Recognizing a helical face of an archaeal methyltransferase

The archaeal cobalt-precorrin-7 (C5)-methyltransferase offered a mixed surface: a helix with exposed aliphatic side chains set among lysine, arginine and small hydroxyl-bearing residues. A binder there had to cover the hydrocarbon while accommodating the polar groups around it. Nothing was assayed, and all structures and effects on binding were computed.

Target sequence: MVTPEAAQTIRQAKLVYGSPRAIGLAGEHICCEARAIEDYGRIHELPSDAVVLSTGDPNLSGLGKFAGPDDVVIPGISSLQVACARMKVDLTDIVVVNAHGRNPKPAAVKFRLAITSGSTVFLLPSPNFGVDEVVSILESIRLDVPIAVFEKLGYPDEHVKVGTLEKPPRLASQLHCMIVGPALENDLNI

Starting 64-residue minibinder: MMTKEEIFQDALDYIITSEDQYEAMLMVRYLLEKLGFDIPPRTDLSPEGQIEYVKEELRELLNQ

Folding the sequences together gives this model.
């Protein structure tokens, strides 16, 4: 999803860099040459007036952490915002747990603390920390709260599935993110 | 349900294993406050001092 501010910046760009996915998502706004990023460690070597695309919010597991002091970060719409909108969960009730590309042990501990404290968790999963690990933790602490899984969030083929400990949500494709916790119980099924 | 000991041990472990221990310390104080366990801020200390203070408070709670 592309904000008006991001769309404006992209349309005015003389040169755009990004992943193939980011370029595809912004394609209707790109009015110039678009090039794939070949080495994320060398982003600082790109022309100073180039726009570098990041999917979602650049500060939520995106390329914003590579921004130098003279770069400007343009906020996008994060998967957190979209997932919370889909489930009608208040963002202020969310604790973010990021296991994406990270050691899963700190993420597992943070998840356990947050969910035990009565918080609802938005989880950026990894191959080593996803639905099975969440279910295992919830079983170990005997906490029966809803589990929502998101596949391809924000795309036309998006899938959202909600389950419980007894009937965990089943994935059809790669897990994108999760929401777990009591805030899902307050959704209105009217 | 987690016991108090399990909660305090998880809190300590989260701080120790985190890449950014200051942010982890702030999160721990937040989550513990929601559970009714108040560890007051020590803004009179350096960031490193605040981290060590919270870790020591957790160790003391674990030894009760």
């Amino acid at each position: 999803m592309v904000t008006p501010e991001a769309a404006q910046t992209i349309r005015q760009a003389k040169l755009v860099y990004g992943s193939p996915r980011a370029i595809g998502l912004a394609g209707e706004h790109i009015c110039c040459e678009a090039r794939a990023i070949e080495d994320y460690g060398r982003i600082h070597e790109l022309p100073s007036d180039a726009v570098v695309l990041s999917t979602g919010d650049p500060n939520l597991s995106g390329l914003g952490k590579f921004a130098g002091p003279d770069d400007v970060v343009i906020p996008g719409i994060s998967s957190l915002q979209v997932a919370c909108a889909r489930m009608k969960v208040d963002l202020t009730d969310i604790v973010v747990v990021n296991a994406h590309g990270r050691n899963p042990k700190p993420a597992a501990v943070k998840f356990r603390l947050a969910i035990t404290s009565g918080s609802t968790v938005f989880l950026l999963p990894s191959p080593n920390f996803g639905v099975d690990e969440v279910v295992s933790i919830l079983e170990s602490i005997r906490l029966d709260v809803p589990i929502a899984v998101f596949e391809k969030l924000g795309y036309p083929d998006e899938h959202v599935k909600v389950g419980t400990l007894e009937k965990p949500p089943r994935l059809a494709s790669q897990l994108h993110c999760m929401i777990v916790g009591p805030a899902l119980e307050n959704d209105l099924n009217i | 349900m987690m016991t108090k000991e399990e909660i305090f041990q998880d809190a300590l472990d989260y701080i120790i294993t985190s890449e950014d221990q200051y942010e982890a310390m702030l999160m721990v104080r937040y989550l513990l406050e929601k559970l009714g366990f108040d560890i007051p801020p020590r803004t009179d200390l350096s960031p490193e001092g605040q981290i060590e203070y919270v870790k020591e408070e957790l160790r003391e709670l674990l030894n009760q």

Trial 1 made the swap E19->M in a binder loop, where the glutamate had no steady target contact. With it in place, the target was predicted to be engaged worse than by the working design, initially the starting sequence. No reliable pose emerged, and the contacts did not explain why.

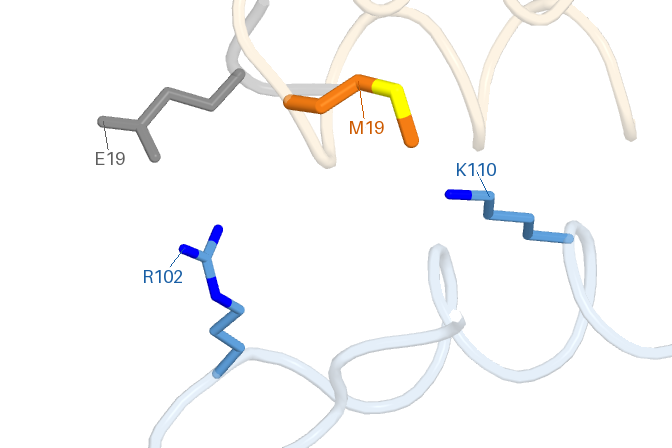
E19->M on the earlier pose near R102 and K110, with old side chains gray, new ones orange and target residues blue. Dashes in these pictures mark polar contacts in a single prediction; only those that persist from model to model count as bonds in the text.

Trial 2 combined M2->E, D10->N and M27->F. M2 had rested on target R112, T116 and I141; D10 had lain against V109 and L113, salt-bridged to R112; and M27 had touched V95 and K110. Following these swaps, the complex showed impaired predicted binding. Its pose was uncertain. Losing nonpolar contact or the ion pair could have contributed, but neither was tested alone here.

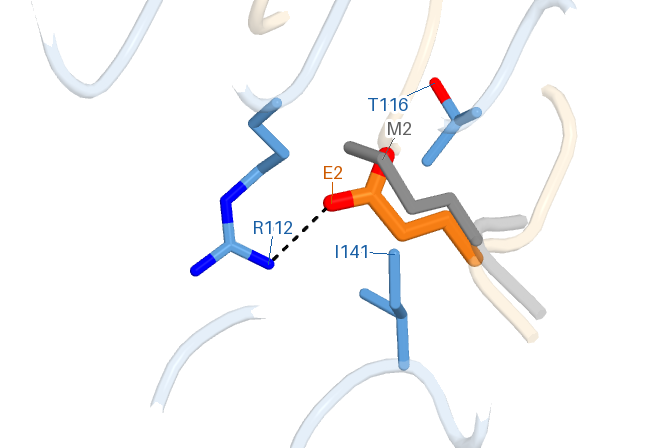
M2->E beside target R112, T116 and I141.

Trial 3 introduced Y30->I, replacing a tyrosine that grazed target V95. The swap was computed to be unfavorable. The binder found no dependable placement, which so light a contact hardly explained.

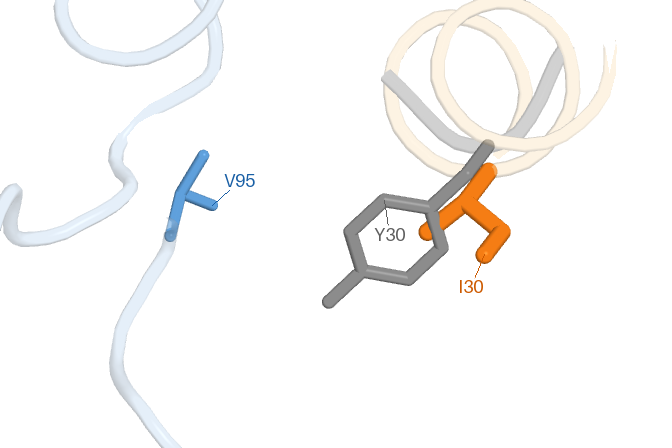
Y30->I beside target V95.

Trial 4 joined D10->E, at the salt bridge, with K34->D and L35->F. K34 had hydrogen-bonded to target S119, and L35 had covered T116 and S117. The variant was predicted to bind less tightly than the working design. With the pose unresolved, the altered lengths, charge and bulk could not be told apart.

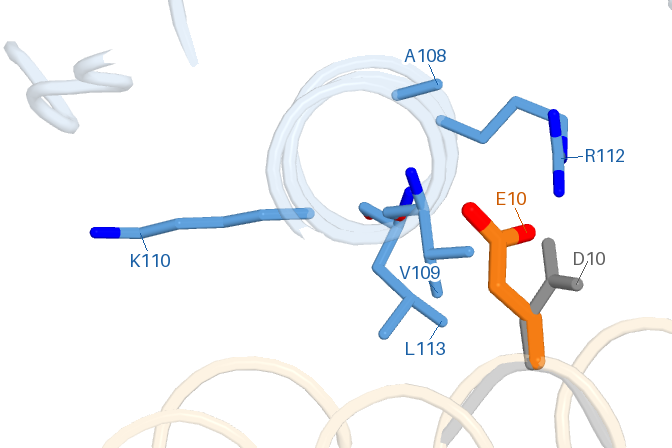
D10->E on the earlier pose near target V109, R112 and L113.

Trial 5 made Y14->H, L31->F and L35->F. Y14 had leaned on target V109 and K110, and L31 on L113, A114 and S117, next to L35. With these in place, modelled engagement was about as good as before. The pose, however, was different: H14 brushed target H100, F31 met K65, and F35 had no lasting partner. The tie thus did not show that the original site accepted these rings, and the swaps were not kept.

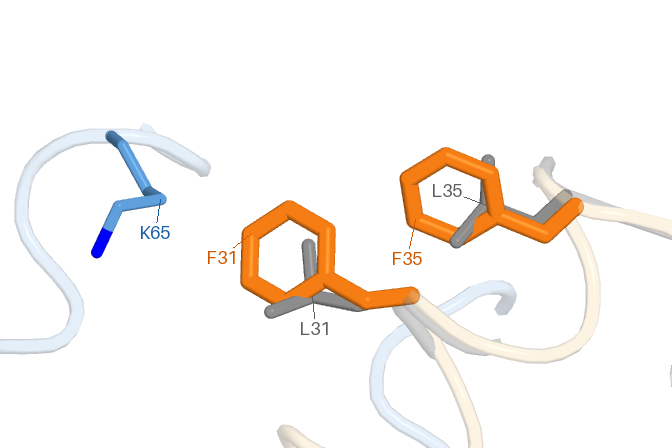
L31->F and L35->F near target K65, with the old binder laid onto the new pose.

Trial 6 combined D10->Q, A11->D and Y14->W, changing the salt-bridging aspartate, an alanine that skimmed target L113, and the tyrosine on V109 and K110. Predicted binding was impaired. No clear pose formed; carboxylate beside leucine was one plausible cost among several.

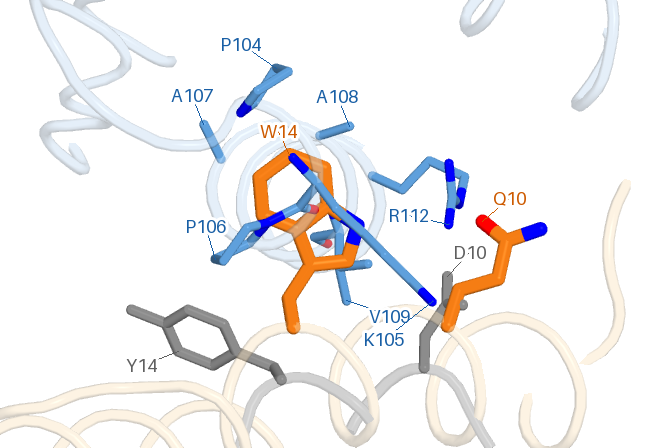
Y14->W and D10->Q on the earlier pose near target P106, V109 and R112.

Trial 7 tested D10->E alone, lengthening the partner of target R112 by one methylene. The model judged it unfavorable. The pose was again uncertain although the charge was preserved, suggesting that aspartate's shorter reach mattered.

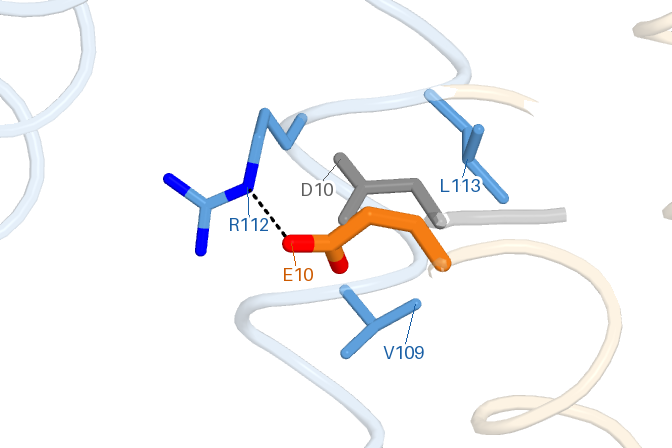
D10->E beside target V109, R112 and L113.

Trial 8 made L35->M, at the leucine covering target T116 and S117. This variant was predicted to bind more tightly and became the working design. M35 kept the same partners, so its flexible, unbranched chain perhaps simply fitted those small residues better.

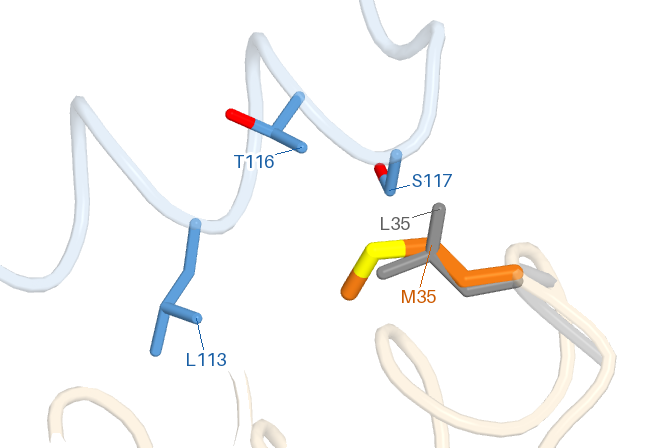
L35->M beside target L113, T116 and S117.

Trial 9 introduced K34->E at the hydrogen bond to target S119. With it in place, predicted engagement was far worse. No trustworthy pose remained. Glutamate could not donate a hydrogen bond as lysine had, and it reversed the charge; either might have mattered.

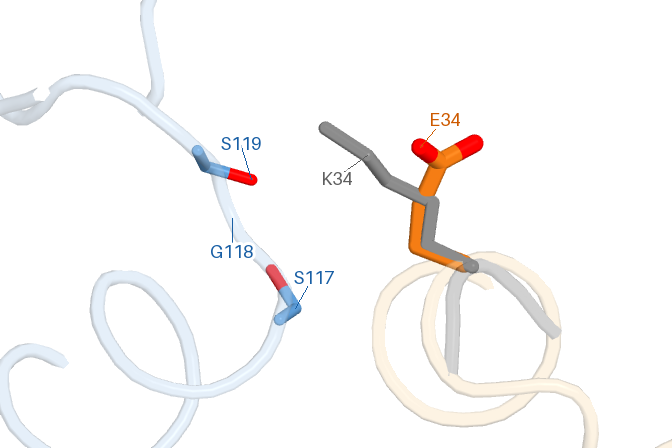
K34->E on the earlier pose near target S117, G118 and S119.

Trial 10 made Y30->L, again replacing the ring at the edge of target V95. Computed binding was impaired. L30 made no steady contact. Since isoleucine had also fared worse, tyrosine probably supplied reach or shape that these aliphatic chains lacked.

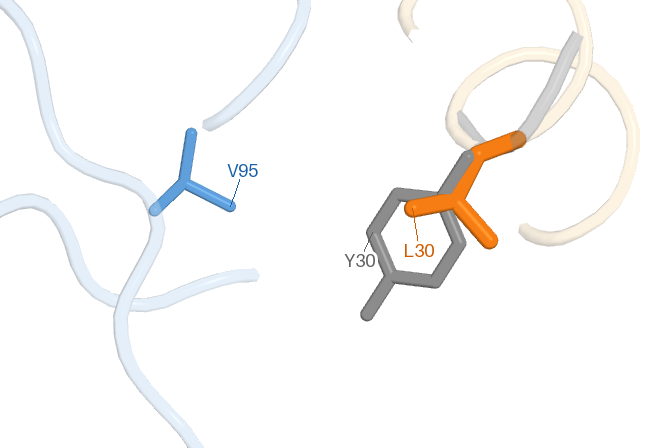
Y30->L beside target V95.

Trial 11 tested L31->D, at the leucine seated on target L113, A114 and S117. The predicted effect on binding was negligible, and the swap was not kept. The binder adopted another pose, with D31 just reaching target R102, so the original nonpolar seat had not been shown to tolerate charge.

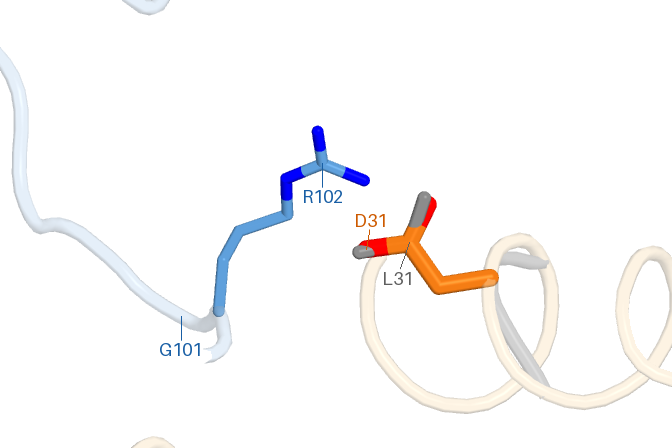
L31->D near target G101 and R102, with the old binder laid onto the new pose.

Trial 12 combined F8->I, D10->N and L31->S. F8 had no regular partner, while D10 and L31 both touched target L113. The variant was expected to bind less tightly than the working design. In a different pose, N10 hydrogen-bonded to the backbone of target R102, while I8 and S31 held no steady contact. Changing two anchors together may have released the original arrangement.

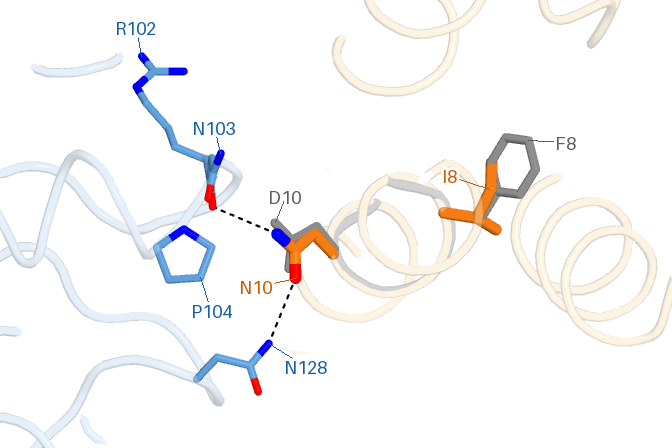
D10->N and F8->I near target R102, N103 and P104, with the old binder laid onto the new pose.

Trial 13 made I16->E, T17->S and E33->K. Of the old residues, only T17 touched the target, lightly, at P106. With these in place, predicted engagement was far better, and this became the working design. E16 and K33 had no steady partners, and S17 still only grazed P106. Yet the pose shifted: binder D20 gained a hydrogen bond to target S19 and contact with R21, and binder Y22 settled against S19. The benefit appeared indirect and could not be assigned to any one swap.

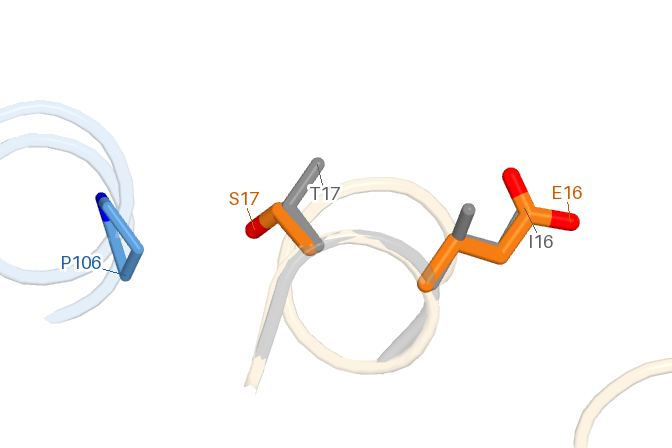
T17->S and I16->E near target P106, with the old binder laid onto the new pose.

Trial 14 introduced Y22->K. The tyrosine had lain against target S19, P20 and A36 and hydrogen-bonded to the backbone of I37. Following the swap, predicted binding was severely impaired. K22 found no steady partner, the pose shifted, binder D20 lost target S19 and R21, and binder E23 lost its bond to the T55 backbone. The ring had probably steadied this whole polar network.

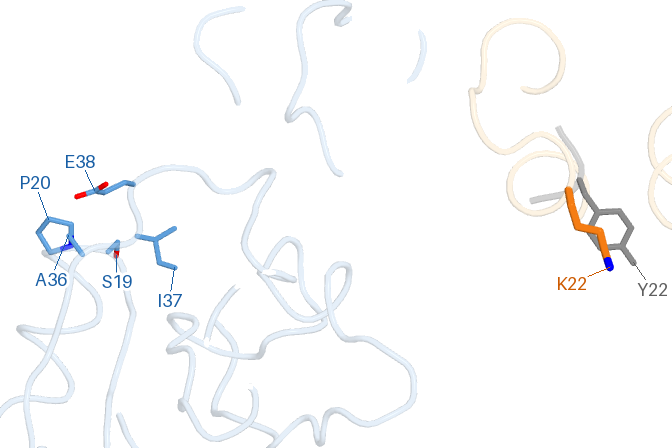
Y22->K beside target S19, P20, A36 and I37.

Trial 15 combined M2->I, E19->K and K34->R. M2 had spanned target R112, T116 and I141, E19 had brushed R21 and R102, and K34 had bonded to S119. The set was computed to be strongly unfavorable. In a shifted pose, I2 no longer reached R112, K19 had no steady contact, and R34 touched S119 without the hydrogen bond. Binder M1 also lost its backbone bond to I141, and D20 lost S19 and R21. Repulsion between K19 and the target arginines was possible but not isolated.

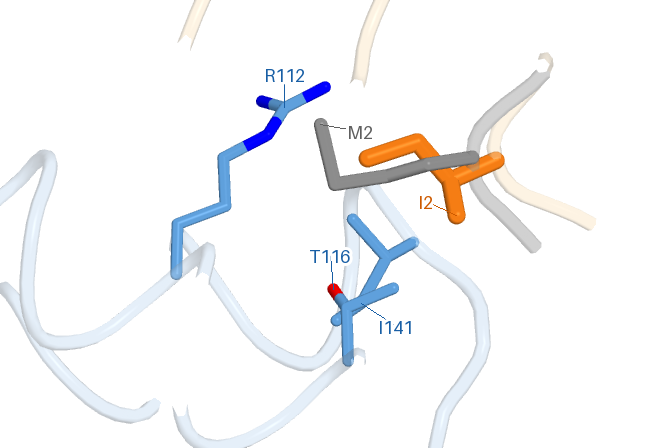
M2->I beside target R112, T116 and I141.

The best design was that of trial 13, carrying L35->M, I16->E, T17->S and E33->K. It was predicted to bind far better than the start, with a confidently modelled interface.

Final sequence: MMTKEEIFQDALDYIESSEDQYEAMLMVRYLLKKMGFDIPPRTDLSPEGQIEYVKEELRELLNQ

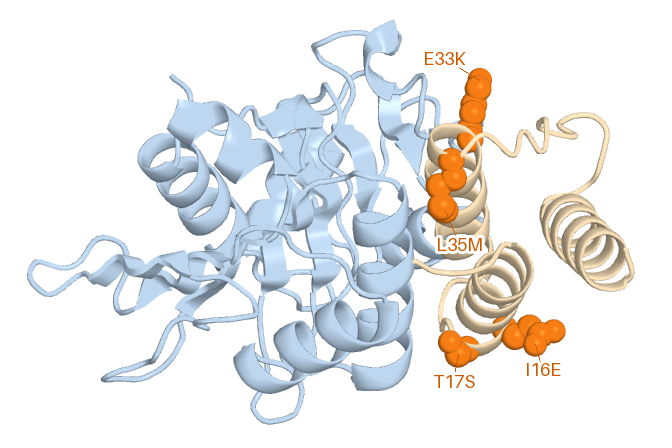
The final complex, target pale blue and binder pale orange, with side chains changed from the start as orange spheres.

The predictions favored a binder spanning two patches. On the target helix running through V109 to S117, they favored nonpolar cover from binder M2, Y14, L31 and M35, a short carboxylate at binder position 10 for R112, and lysine at 34 for the nearby S119. On the second patch, they favored binder Y22 against target P20 and A36, flanked by D20 and E23 hydrogen-bonding to S19 or T55. Binder Y30, finally resting on target Y40 and G41, and R29, paired with D39, extended that contact. The models argued against lengthening D10, making K34 acidic, or trading Y22 for lysine or Y30 for a branched aliphatic residue. Swap sets that included position 31 moved the binder elsewhere without predicted gain, as did L31->D alone.